# Reshaping a minibinder against proteasome assembly chaperone 3

The target is proteasome assembly chaperone 3: MVFKETQVVEVSIPLPDSLDTRIYIRVTTLDKAVMVSLTTASQEELGATTPMGSMVYALPDRFNPQQPLATTIFTTQATVEFTTRTARILARKANRPVYVTNSISFVNAGMGGTVEEEMEALKNVIEVVSGQLSKEGLLEGTSVNEAS

The starting minibinder is: GAVTELANGDRLVLQVYEGGDPDDPESGDTVYALRAESEDGVQYARLDELPDDFVESLLATFEPVDTDSEEARAFWERLERRAELAERVRAARN

Structure prediction before any mutation:
Amino acid sequence: MVFKETQVVEVSIPLPDSLDTRIYIRVTTLDKAVMVSLTTASQEELGATTPMGSMVYALPDRFNPQQPLATTIFTTQATVEFTTRTARILARKANRPVYVTNSISFVNAGMGGTVEEEMEALKNVIEVVSGQLSKEGLLEGTSVNEAS
Amino acid sequence: GAVTELANGDRLVLQVYEGGDPDDPESGDTVYALRAESEDGVQYARLDELPDDFVESLLATFEPVDTDSEEARAFWERLERRAELAERVRAARN
Repeated sequence: MVFKETQVVEVSIPLPDSLDTRIYIRVTTLDKAVMVSLTTASQEELGATTPMGSMVYALPDRFNPQQPLATTIFTTQATVEFTTRTARILARKANRPVYVTNSISFVNAGMGGTVEEEMEALKNVIEVVSGQLSKEGLLEGTSVNEAS
Repeated sequence: GAVTELANGDRLVLQVYEGGDPDDPESGDTVYALRAESEDGVQYARLDELPDDFVESLLATFEPVDTDSEEARAFWERLERRAELAERVRAARN
């Protein structure tokens, strides 16, 4: 029996103003949901396992589409807000359940994790994941004809 | 209880737990749960309280780190049975 194909894409982007640390993004597309895994690693940390961090499940809310419902499965204080925000934004865009795990550390960002650096990272993660979901036809009301 | 690991590629490792109920050790019940450890303590998310879609994602993207571990195999088999049951329930409703 052939397994149903699950699409997994891994990409990395720079951590804001970091010399050697990148955000690693893994997007797993399932039949009814999307799983996104976020972490940071420097070149010296490649090959080592990383902590899962916070894990959040977000679900579209038909009665309040601008604010998907979010449930925290695991909470670490350092990451839960970023994780929840990411999950809610992506669930709204994809109109389907989204699971996000996140252990991004801003210690190696250029200024050590200012609010500006965290918001830039959030924007960048959302852009990358949204782009991938758009290529797969999973964003509500979105097509690739806006790409140039 | 026993703790073992599932992996998603080289970077993400998920701890899983089989053992007595962390919230009620005297119950004698065996609990299957995801486990997260941090400097602030240990958290458990019970497998039977997780959404079916999430259980399916674990099966699709993770694998046991130590395939010879009886604990890892038991947890994996529990995931498989959970997903199989969920599919049977959906089929019966249709």

All structures and outcomes here come from comparing computed models of the interface, and none is measured.

## The binder's strands and first helix

What do Leu12Phe in the binder's second strand and Ser57Ile in its first helix do?

The pair is predicted to bind far better than the starting design and becomes the current lead. Leu12 touches target Met52, whereas Phe12 lies across target Arg26, Ser37, Leu38 and Thr39. Ile57 keeps serine's contact with target Leu30 and adds Ala33 and Met35. Both probably bury more of the target's sheet, though their contributions cannot be separated.

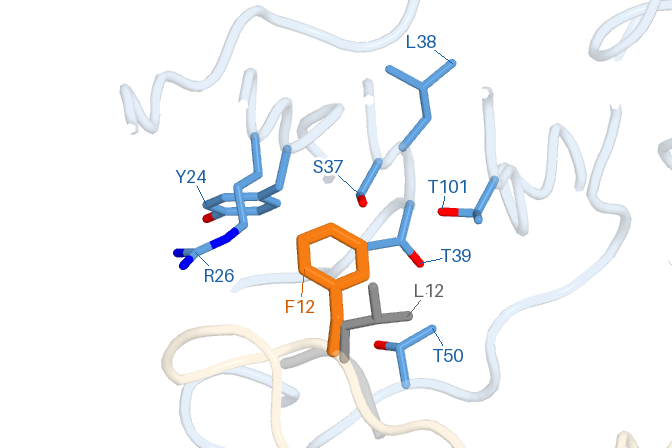
Leu12Phe, with the old side chain gray, the new one orange, and target residues including Arg26, Ser37 and Thr39 blue. These views use one predicted model apiece and draw its polar contacts as dashes; the text goes by what most predictions agree on, which may be fewer bonds.

How does the binder respond to Asn8Gln, Leu50Glu and Glu56Gln?

It underperforms badly in silico, and the model finds no reliable placement for it. In the current lead, strand residue Asn8 hydrogen-bonds to target Arg26, loop residue Leu50 rests on target Ile73, and helix residue Glu56 pairs with target Lys4. A charge beside nonpolar Ile73 could be costly, but any of the three mutations may contribute.

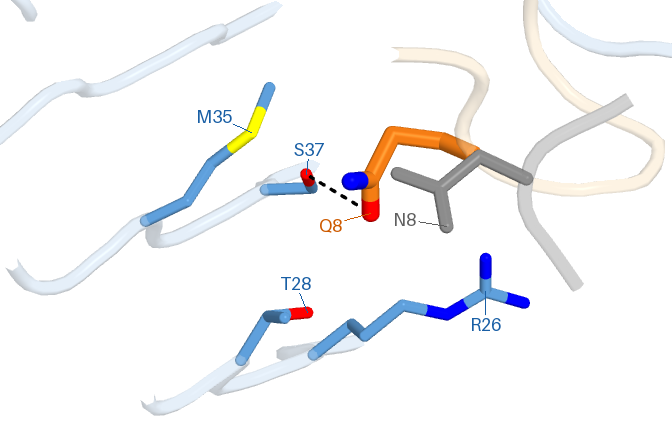
Asn8Gln with target Arg26, Thr28, Met35 and Ser37.

What about Ala45Thr in the fourth strand with Phe54Trp in the first helix?

Predicted binding is worse. Thr45 keeps alanine's contact with target Phe74, and also touches Ile73 and hydrogen-bonds to its backbone. Trp54 stays on target Met55 and Tyr99 but loses Met35, so the larger ring may fit this hydrophobic patch less well.

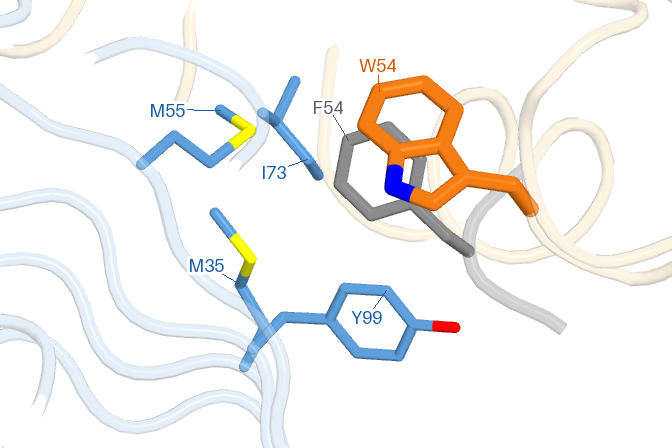
Phe54Trp among target Met35, Met55, Ile73 and Tyr99.

What follows from Leu14Phe in the second strand and Phe62Leu in a loop?

This step outperforms the current lead in silico, and both mutations are carried forward. Phe14 keeps leucine's contact with target Met52 and reaches Met55. Leu62 gives up the ring's contact with target Met35, and binder Glu56 loses its salt bridge. Aromatic rings sit well against methionine, so the added packing at position 14 plausibly outweighs these losses.

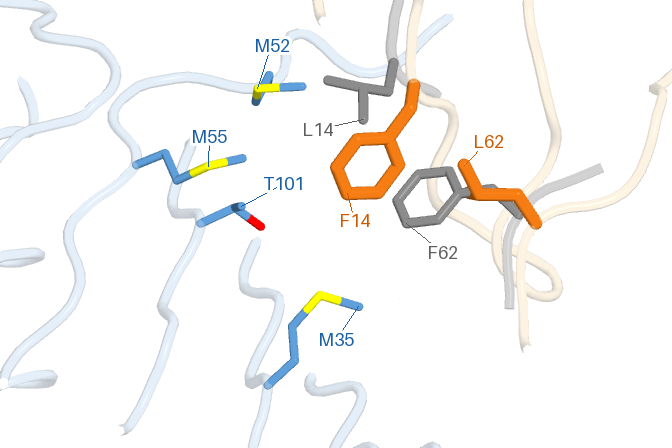
Leu14Phe and Phe62Leu with target Met35, Met52, Met55 and Thr101.

## The polar rim

How do Asp10Ile in a loop and Asp53Gly in the first helix fare?

The variant is predicted to bind far worse. Ile10 removes a negative charge near target Glu10 and touches Tyr24, but Gly53 loses aspartate's hydrogen bond to target Tyr99 and its contact with Ala33. The binder shifts, and its Asn8 leaves target Arg26. Glycine may also loosen the helix.

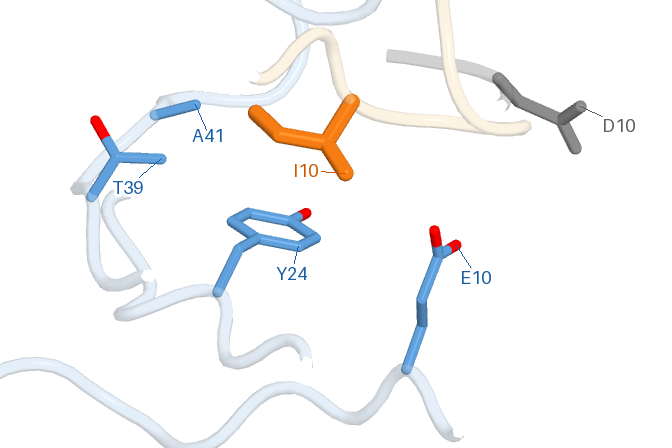
Asp10Ile near target Glu10 and Tyr24, with the old binder overlaid on the new pose.

What is the effect of Asp40Tyr in a loop and Thr61Val in the first helix?

The design performs about the same in silico, and the current lead stays. Tyr40 trades a hydrogen bond to the backbone of target Gln77 for contact with Thr75, while binder Glu39 picks up that bond, perhaps compensating. Val61, like threonine, only grazes the target.

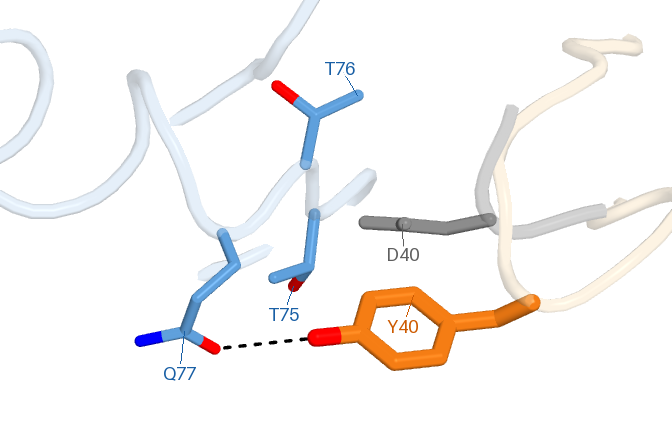
Asp40Tyr beside target Thr75, Thr76 and Gln77.

## The face against the target's sheet

What happens with Phe14Gln, Leu34Glu and Phe54Arg?

Together they underperform by a wide margin in silico, leaving no dependable model of the complex. In the current lead, the two rings cover target Met35, Met52, Met55 and Tyr99, and third-strand Leu34 meets target Phe74. Polar and charged replacements would have to shed water against this largely nonpolar surface, a likely reason for the result.

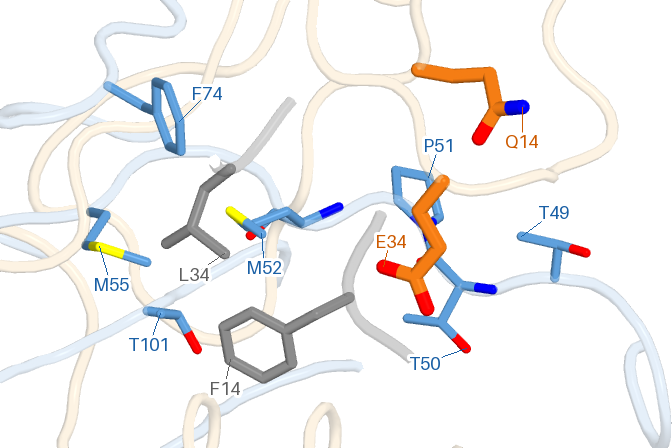
Phe14Gln and Leu34Glu near target Met52, Met55 and Phe74, with the variant overlaid on the earlier pose.

Where do Leu62Phe and the second-helix mutation Ala92Arg leave the design?

Predicted binding is essentially unchanged, and neither is kept. Phe62 regains target Met35 and binder Phe14 adds target Thr101, while position 92 makes no lasting contact either way. The extra packing brings no evident benefit in this combination.

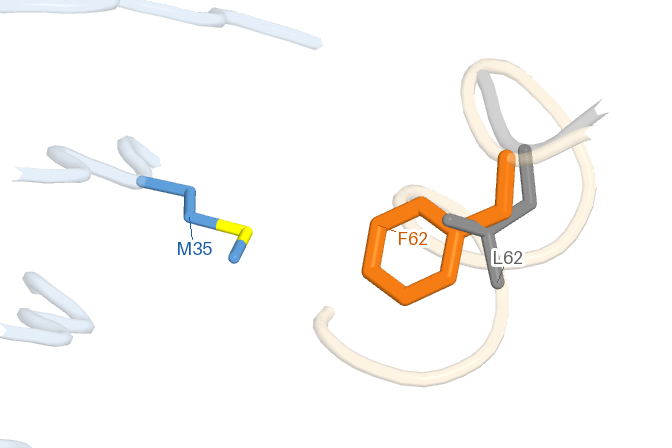
Leu62Phe beside target Met35.

What if the second strand takes Phe12Met, Val13Gly and Phe14Trp?

This step is predicted to bind much worse. Met12 touches target Thr101 in place of the ring's broad footprint, Gly13 loses valine's contact with target Thr49, and Trp14 remains on target Met52 and Met55. The binder moves, parting its Asn8 from target Arg26. Lost packing and a more flexible strand may both contribute.

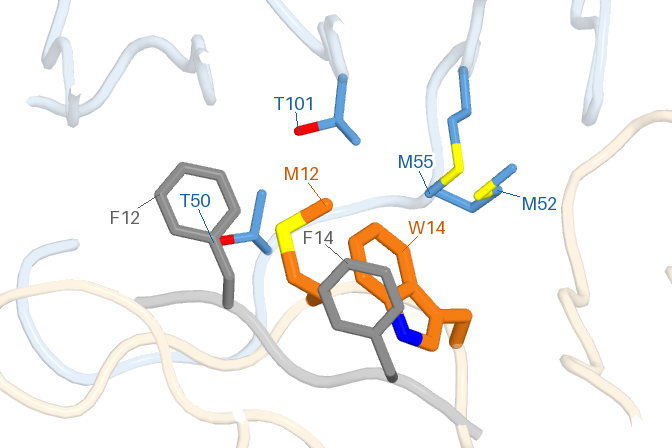
Phe12Met and Phe14Trp near target Met52, Met55 and Thr101, with the old binder overlaid on the new pose.

And Phe12His, Val13Ala and Tyr44Phe?

The trio underperforms the current lead in silico. His12 keeps most of phenylalanine's contacts but loses target Tyr24. Ala13 exchanges packing against target Thr49 for a backbone hydrogen bond with Thr50, and fourth-strand position 44 still only brushes target Phe74. Histidine's smaller, more polar ring may cover the sheet less effectively.

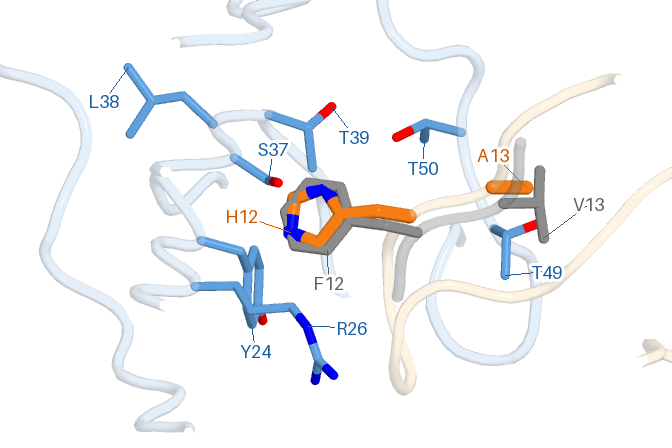
Phe12His and Val13Ala with target Tyr24, Arg26, Thr49 and Thr50.

## Around target Arg26 and Leu30

What comes of the loop mutation Gly9Asp with Phe54Trp and Ile57Tyr?

Predicted binding is far worse. Unlike glycine, Asp9 forms a salt bridge with target Arg26, but it sits near the target's negative Glu10, and binder Asn8 loses its hydrogen bond to that arginine. Trp54 keeps phenylalanine's partners, while Tyr57 loses target Ala33. Charge repulsion and crowding along the helix are both possible causes.

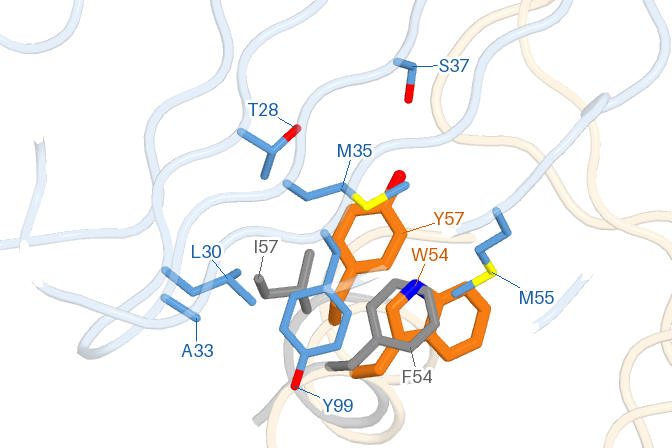
Ile57Tyr and Phe54Trp with target Leu30, Ala33, Met35, Met55 and Tyr99.

How does a design with Asn8Val, Ala45Met and Ala60Gln compare?

It underperforms in silico. Val8 still touches target Arg26, but its side chain cannot hydrogen-bond. Met45 adds target Ile73 to Phe74, and helix residue Gln60 settles on target Thr6, which alanine only skims. The lost bond may matter more than the added contacts.

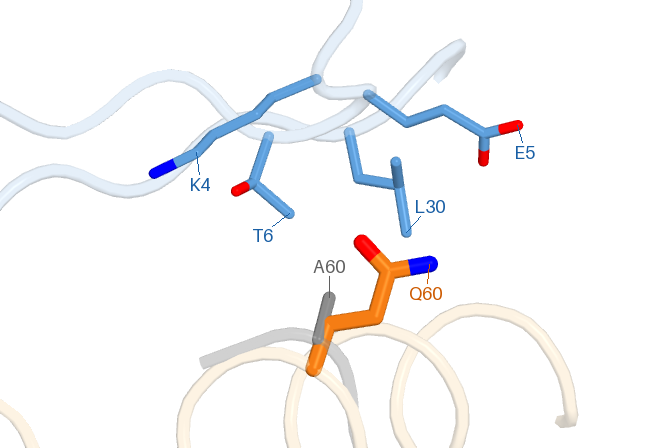
Ala60Gln near target Lys4, Thr6 and Leu30.

What do Phe12Leu, Ile57Ala and Leu58Val change?

The design is predicted to bind far worse. In a shifted pose, Leu12 leaves the patch around target Arg26 for Met52, and Ala57 leaves the patch around target Leu30 for the target's Tyr57. Helix position 58 stays marginal. The smaller side chains probably cannot fill the surfaces that hold the binder in place.

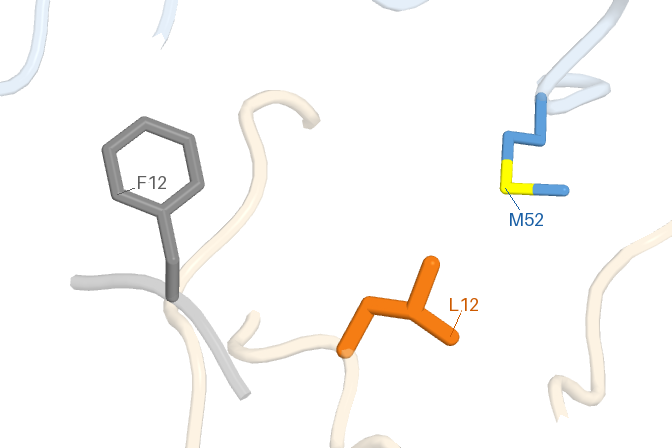
Phe12Leu beside target Met52, with the old binder overlaid on the new pose.

## Around target Met52 and Phe74

What results from Val13Ala, Leu62Phe and Glu71Ala?

The combination outperforms the current lead in silico and replaces it. Ala13 gives up target Thr49, Phe62 regains target Met35, and second-helix position 71 has no steady contact before or after. Binder Arg11 gains a salt bridge with target Glu10, and binder Phe12 and Phe14 add target Met52 and Thr101, respectively. The strand may seat more closely, but Val13Ala and Leu62Phe each appear in earlier steps without a gain, so no single mutation earns the credit.

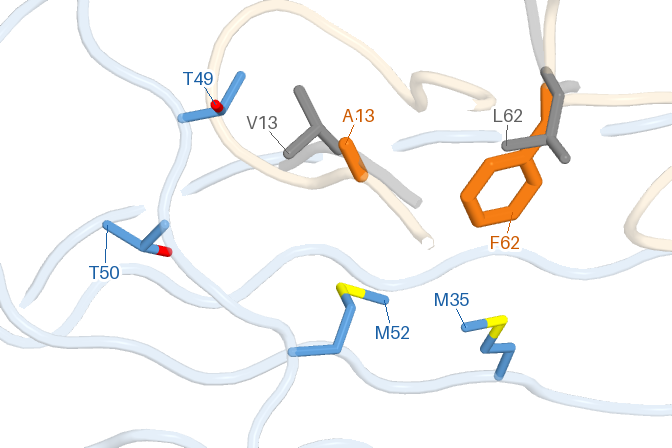
Val13Ala and Leu62Phe with target Met35, Thr49, Thr50 and Met52.

How do Ala36Arg and Ala45Lys, in the third and fourth strands, perform?

The variant is predicted to bind worse and is set aside. Both positions keep target Phe74. Arg36 adds target Met52 and hydrogen bonds to Gly53, Thr75 and Thr76, while Lys45 adds target Ile73. Binder Phe12 loses target Met52, and placing charges against nonpolar residues may cost more than the new bonds return.

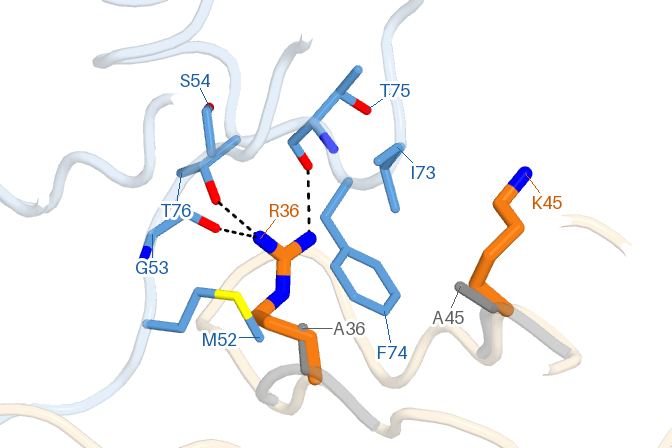
Ala36Arg and Ala45Lys near target Met52, Ile73, Phe74 and Thr76.

## The whole interface

The best design carries Leu12Phe, Val13Ala, Leu14Phe, Ser57Ile and Glu71Ala. It has a confidently modelled interface and is predicted to bind far better than the start.

Its sequence is: GAVTELANGDRFAFQVYEGGDPDDPESGDTVYALRAESEDGVQYARLDELPDDFVEILLATFEPVDTDSEAARAFWERLERRAELAERVRAARN

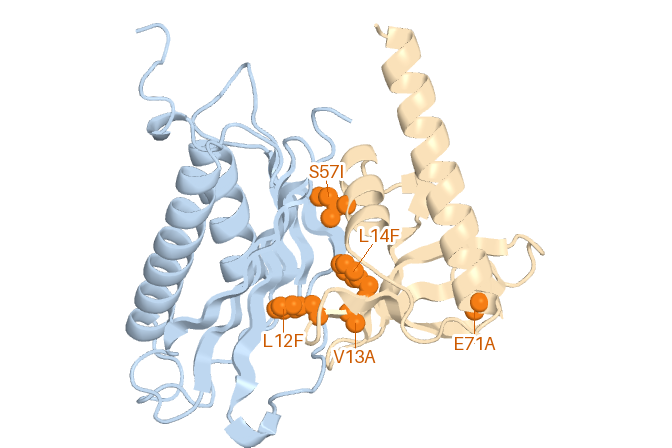
The final complex, with the target pale blue, the binder pale orange and side chains that differ from the start as orange spheres.

What does this target want from a binder?

The predictions favor hydrophobic coverage of its sheet: binder Phe12 across target Arg26 and Ser37 to Thr39, binder Phe14 and Phe54 on the target's methionines, and binder Ile57 on target Leu30 and Met35. Nonpolar Leu34, Ala36, Ala45 and Leu50 cover target Ile73 and Phe74. At the rim, they favor polar partners, with binder Asn8, Arg11 and Asp53 meeting target Arg26, Glu10 and Tyr99, respectively.

The predictions disfavor charges on the hydrophobic patches, smaller residues at binder position 12, larger ones at 45, tryptophan at 54, and loss of Asn8's hydrogen bond. Because every step combines mutations, these preferences remain inferences.